# Tuning a nanobody against a Roadblock/LAMTOR2 domain

A loop proline, offering both a nonpolar ring and a backbone carbonyl, marked the nanobody's site on the target, a Roadblock/LAMTOR2 domain-containing protein from Bdelloidea. All structures and outcomes here were predicted by a model, not measured.

Target sequence: MTLPQLFAHIDGIEAVLVLDKDGTPILKLPTAEIVDQLDLQTIIPSAQTLQDQSQRTNLKKLKTIVTYWSARQIITYNVPPLVFIIAADTTVNTGALLNLYTDFQTIATENFTNKS

Starting nanobody: QVQLQESGGGLVQAGGSLRLSCAASGRTSRIYVMGWFRQAPGKEREFVAAIRLRGGSTKYVDSVKGRFTISRDNSKNTVYLEMNSLKPEDTAVYYCGAAKMETDYPYLEEWYVYWGQGTQVTVSS

Numbering is sequential along each chain, not by an antibody scheme. Initially, the binder's third hypervariable loop, CDR3, met target P30 through M101, T103, D104 and W111, and also reached the target helix bearing P4, Q5 and F7.

## R52K, D104Y, L108P and E110D

Under these changes, predicted binding was far worse. Binder D104 had hydrogen-bonded to the backbone of target P30 and A32, but the variant could not be placed reliably. A bulky tyrosine or rigid proline may have distorted CDR3.

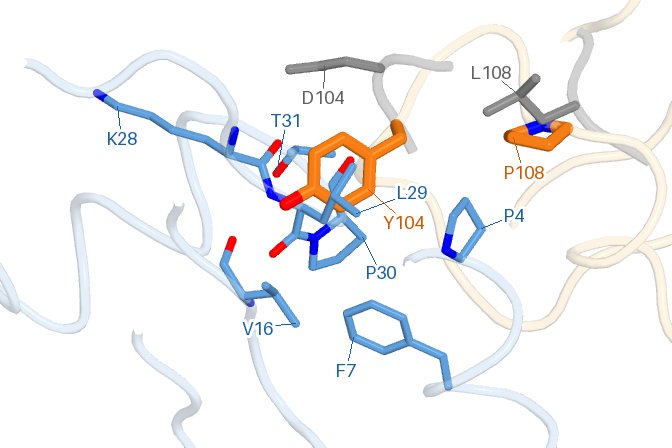
D104Y and L108P are overlaid on the earlier pose near target P4, P30 and T31, with old side chains gray, new ones orange and target residues blue. The close-ups each come from a single predicted structure, whose polar contacts are dashed; the text follows the consensus of the predictions, so the two can differ.

## L108N, E109A and E110D

These changes may have rendered the binder more potent, by prediction, and gave the new running best. Binder D110 kept the packing against target P4 and Q5 and added a hydrogen bond to T2, perhaps suiting its shorter reach. Binder position 108 still grazed target P4, and 109 made no lasting contact. No single change could be credited.

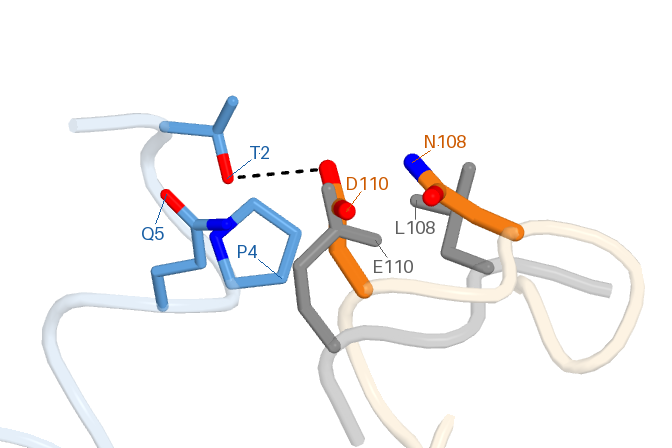
E110D and L108N appear beside target T2, P4 and Q5.

## M101N and D104E

The model suggested that this pair left affinity far lower. Binder N101 retained target F7 but lost P30, while binder T103 and E104 both lacked the earlier hydrogen bonds to that proline's backbone. A shorter, polar side chain and a longer acid together apparently loosened the fit.

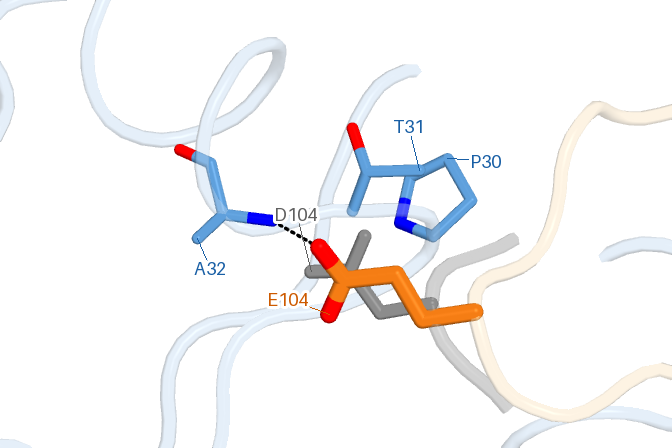
D104E is shown with target P30, T31 and A32.

## R52D, Y105E, A109R and W111Y

Modelled with the target, this variant seemed a far weaker binder and had no dependable pose. Binder Y105 had rested on target L27 and L29, and binder W111 on target P4, F7, L29 and P30. An acid and a smaller ring plausibly covered this nonpolar surface poorly.

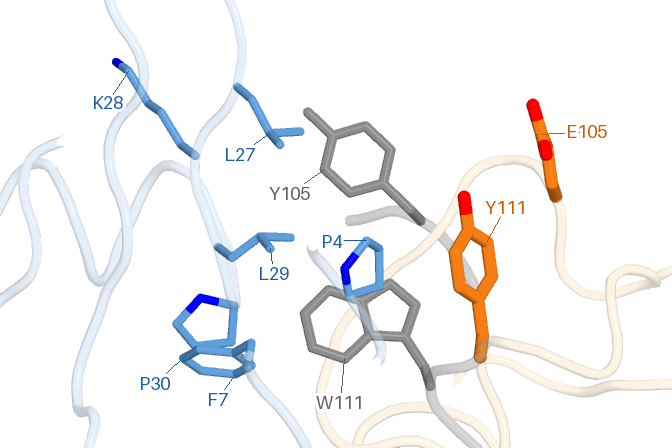
W111Y and Y105E appear with target P4, F7, L27, L29 and P30.

## M101S, T103H and Y105G

For predicted binding, this combination was strongly detrimental, leaving the binder's placement uncertain. Serine and glycine removed much of the bulk that had covered target F7, P30, L27 and L29, while histidine may have disturbed the hydrogen bond to P30.

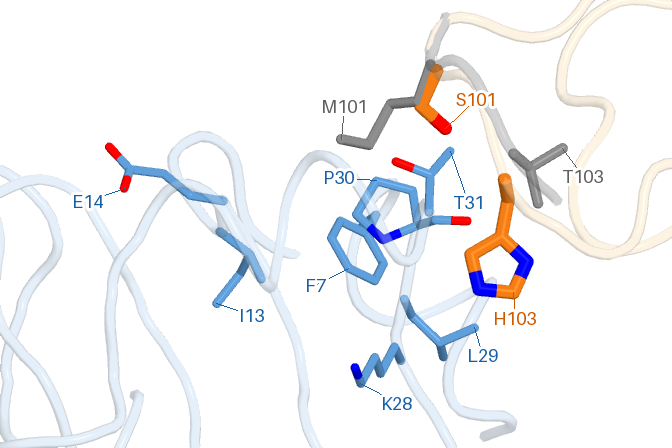
M101S and T103H are overlaid on the earlier pose near target F7 and P30.

## Y32S, R52S, D110N and V113T

Under these changes, predicted binding was better, and all were carried forward. Where valine had merely brushed target A8, binder T113, similar in size but bearing a hydroxyl, hydrogen-bonded to its backbone. Binder W111 gained a hydrogen bond to the backbone of target S116. These gains may have offset binder N110 losing target T2 while staying against P4 and Q5. Neither new serine made steady contact.

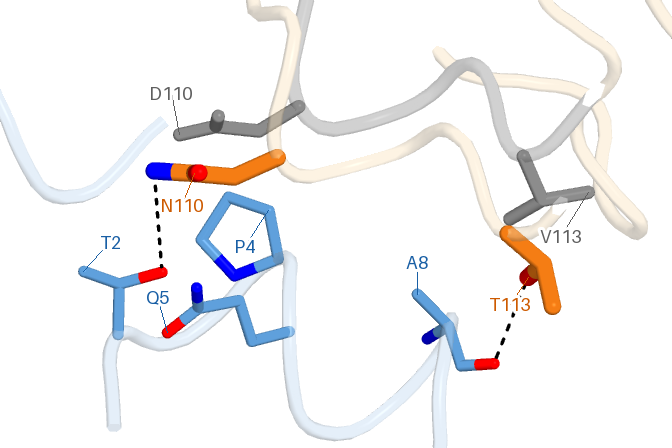
D110N and V113T appear with target T2, P4, Q5 and A8.

## R30V, N110I and T113I

By prediction, these changes may have made the binder far less potent than the running best. No trustworthy pose emerged. Hydrocarbon side chains could reproduce neither the salt bridge from binder R30, in CDR1, to target D11 nor the hydrogen bond from the binder's T113 to target A8, a possible explanation.

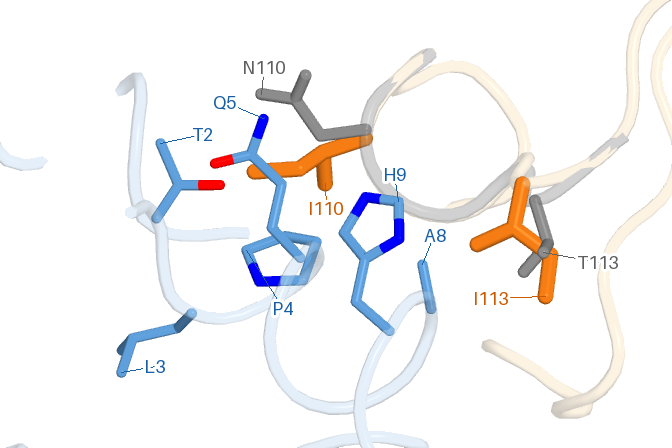
N110I and T113I are overlaid on the earlier pose near target P4, Q5 and A8.

## R30S and N108E

The model suggested that this pair lowered affinity greatly. Binder S30 lost the salt bridge to target D11, and binder position 108 shifted from target S116 to P4. Binder Y105 and W111 also let go of target S116, so either region could have been responsible.

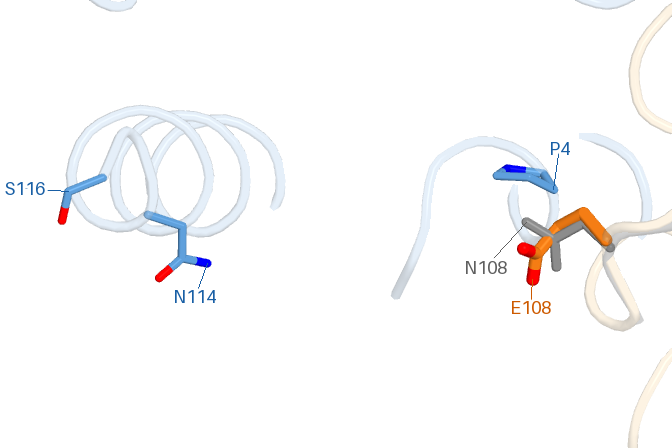
N108E is shown with target P4, N114 and S116.

## R54K and A99V

In the modelled complex, this variant seemed a stronger binder, and it became the running best. Neither binder position, 54 in CDR2 or 99 in CDR3, touched the target steadily before or after, so their contacts did not explain the gain.

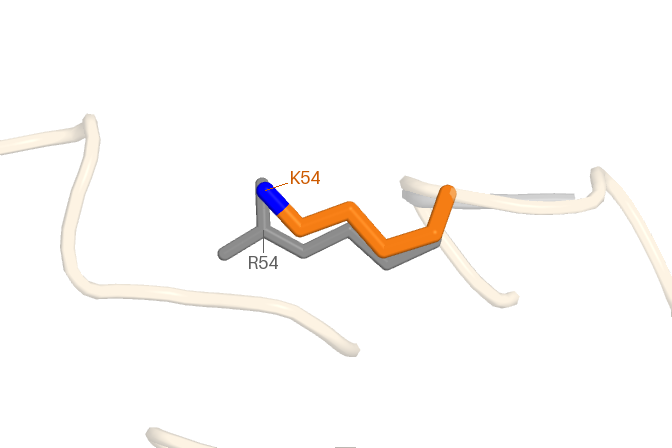
R54K is shown with no target residue near enough to draw.

## T103S, Y105I and N110S

As far as predicted binding went, these changes were highly detrimental, and the pose was unresolved. In the running best, binder T103 and N110 had hydrogen-bonded to target P30 and T2 respectively, and binder Y105 had lain against target L29 and S116. The smaller replacements may have filled these sites less well.

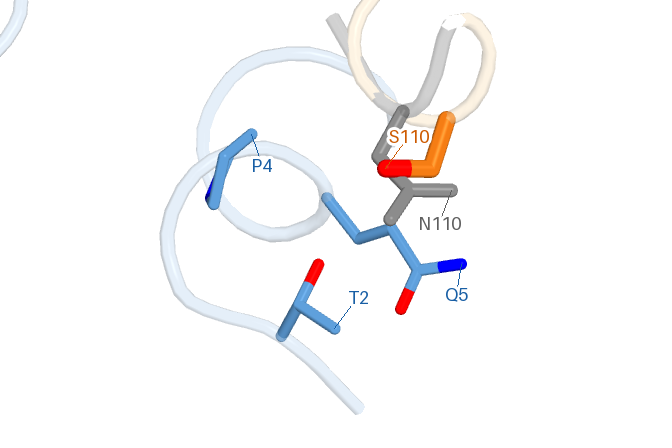
N110S is overlaid on the earlier pose beside target T2, P4 and Q5.

## E102D, Y105F, Y107W and N108L

Under these changes, computed binding was far worse, with no reliable placement. Binder E102 and Y107 had made only glancing contacts, whereas Y105 and N108 had both leaned on target S116. Removing their hydroxyl and amide may have suited that polar serine poorly.

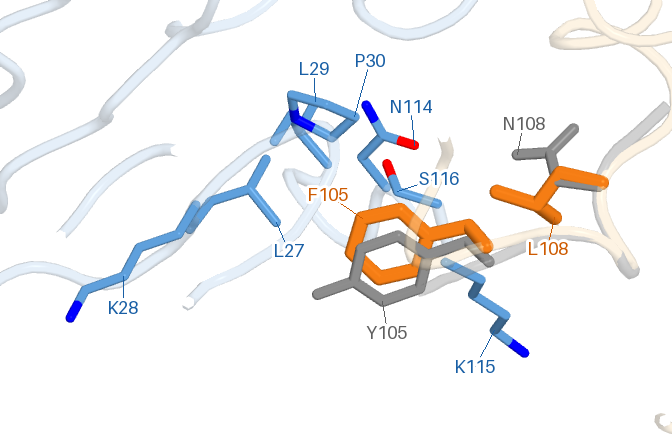
Y105F and N108L are overlaid on the earlier pose near target L29 and S116.

## M101L and Y107W

This pair may have rendered the binder less potent in the model. Binder L101 kept target F7 but lost P30, suggesting that branched leucine could not span both as flexible methionine had. Binder position 107 also lost its faint contact with target S116.

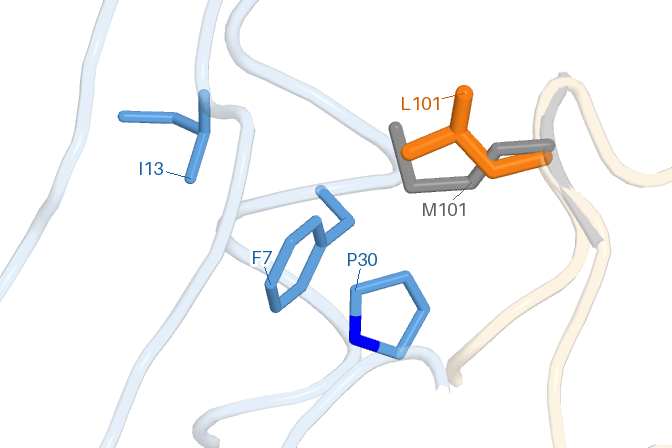
M101L appears with target F7, I13 and P30.

## E102K and Y105N

The model suggested that these changes left affinity much lower, and it offered no firm pose. Asparagine lacked the ring that had covered target L29, a plausible cost, although the charge reversal at binder position 102, near target P30 and T31, could also have mattered.

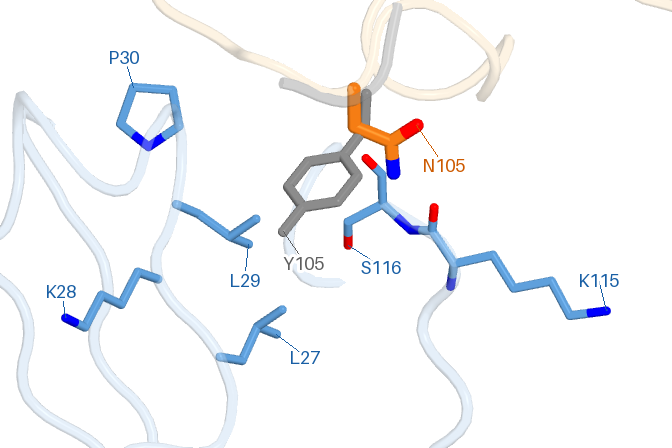
Y105N is overlaid on the earlier pose near target L27, L29 and S116.

## K100V and Y112F

This variant, as modelled, seemed a far weaker binder and could not be positioned with confidence. Binder K100 had formed a salt bridge with target D11 and hydrogen bonds to the backbone of F7 and A8. Losing its charged amine probably hurt, whereas binder Y112 had only skimmed target A8.

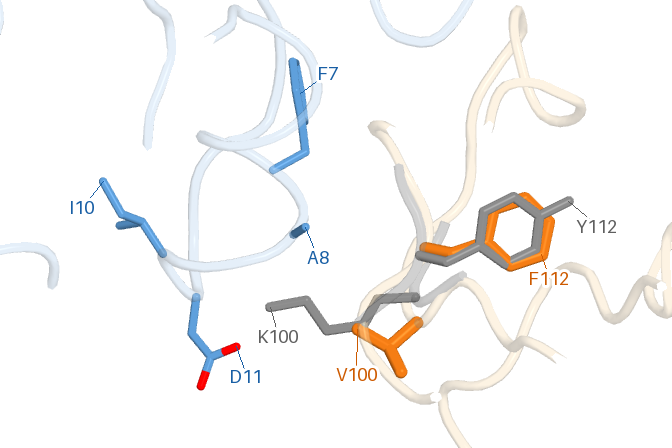
K100V and Y112F are overlaid on the earlier pose near target F7, A8 and D11.

## M101F, E102P, N110E and T113V

For expected binding, this set was severely detrimental, leaving the new contacts unknown. Valine removed the hydroxyl beside target A8, while phenylalanine and proline may have reshaped the loop at target P30. Glutamate at binder position 110 and valine at 113 had both been accommodated in the starting design.

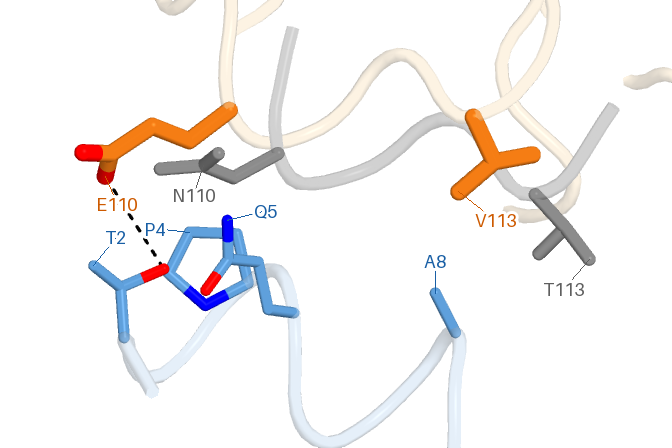
N110E and T113V appear with target T2, P4, Q5 and A8.

## E102Y, Y105E, N110D and T113V

Under these changes, predicted binding was far worse, and the pose was doubtful. Binder D110 and V113 had belonged to an earlier running best, so suspicion fell more on the acid introduced beside nonpolar target L29, or the tyrosine near P30 and T31.

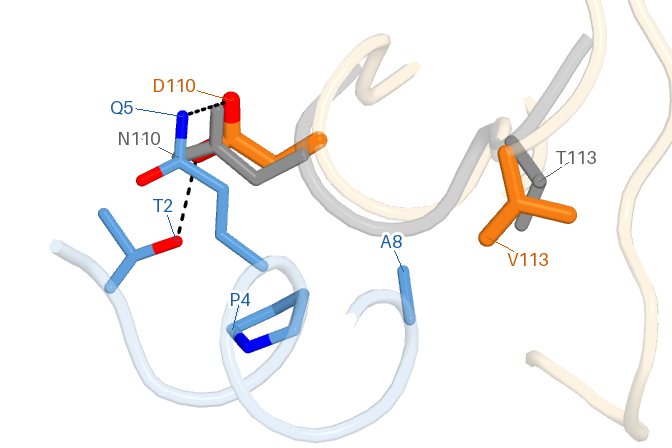
N110D and T113V are shown beside target T2, P4, Q5 and A8.

## K100L, T103V and Y112W

These changes may have left the binder far less potent, according to the model, which found no convincing pose. Leucine and valine lacked polar groups for target D11 and the P30 backbone, and tryptophan may have crowded target A8.

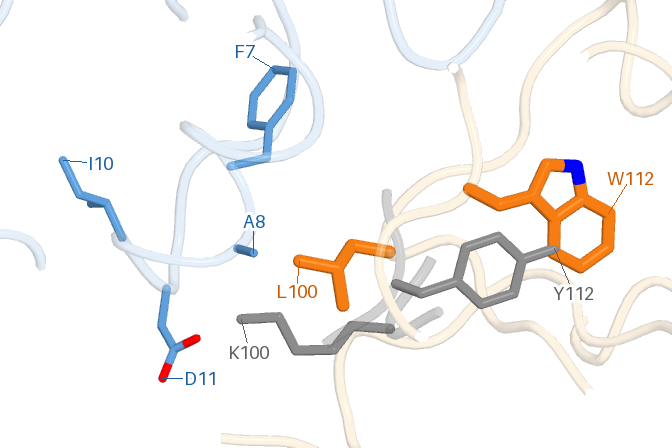
K100L and Y112W appear with target F7, A8 and D11.

## The final design

The best design overall was the R54K and A99V variant, which also carried Y32S, R52S, L108N, E109A, E110N and V113T relative to the start. Its predicted binding was far better than the starting nanobody's, with a confidently modelled interface.

Final sequence: QVQLQESGGGLVQAGGSLRLSCAASGRTSRISVMGWFRQAPGKEREFVAAISLKGGSTKYVDSVKGRFTISRDNSKNTVYLEMNSLKPEDTAVYYCGAVKMETDYPYNANWYTYWGQGTQVTVSS

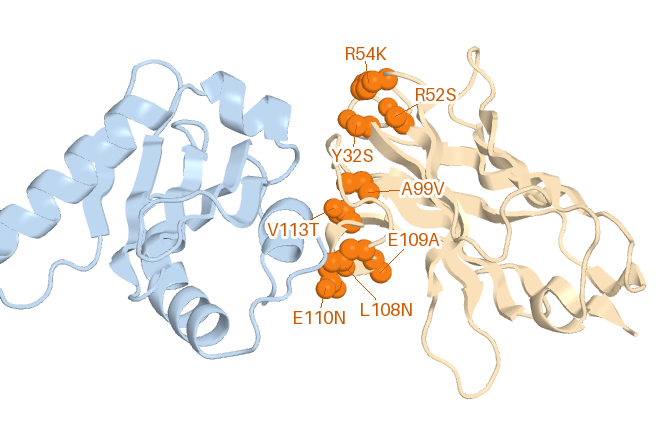
The final complex shows the target in pale blue, the binder in pale orange and side chains differing from the start as orange spheres.

The predictions favored a CDR3 combining nonpolar packing with hydrogen bonds to the target backbone. At its center, the binder's flexible M101 and aromatic Y105 and W111 covered target P4, F7, L29 and P30. The binder's short, polar T103 and D104 held the target backbone at P30 and A32. Around them, the binder offered a positive K100 to target D11, a hydroxyl at 113 to target A8, and small amides at 108 and 110 to target S116 and T2. Binder R30 also seemed worth retaining.

Because changes always came in groups, these preferences remained inferences. The predictions disfavored variants that replaced binder M101, Y105 or W111, enlarged D104, removed the positive charge at 30 or 100, or exchanged the hydrogen-bonding side chains for hydrocarbons.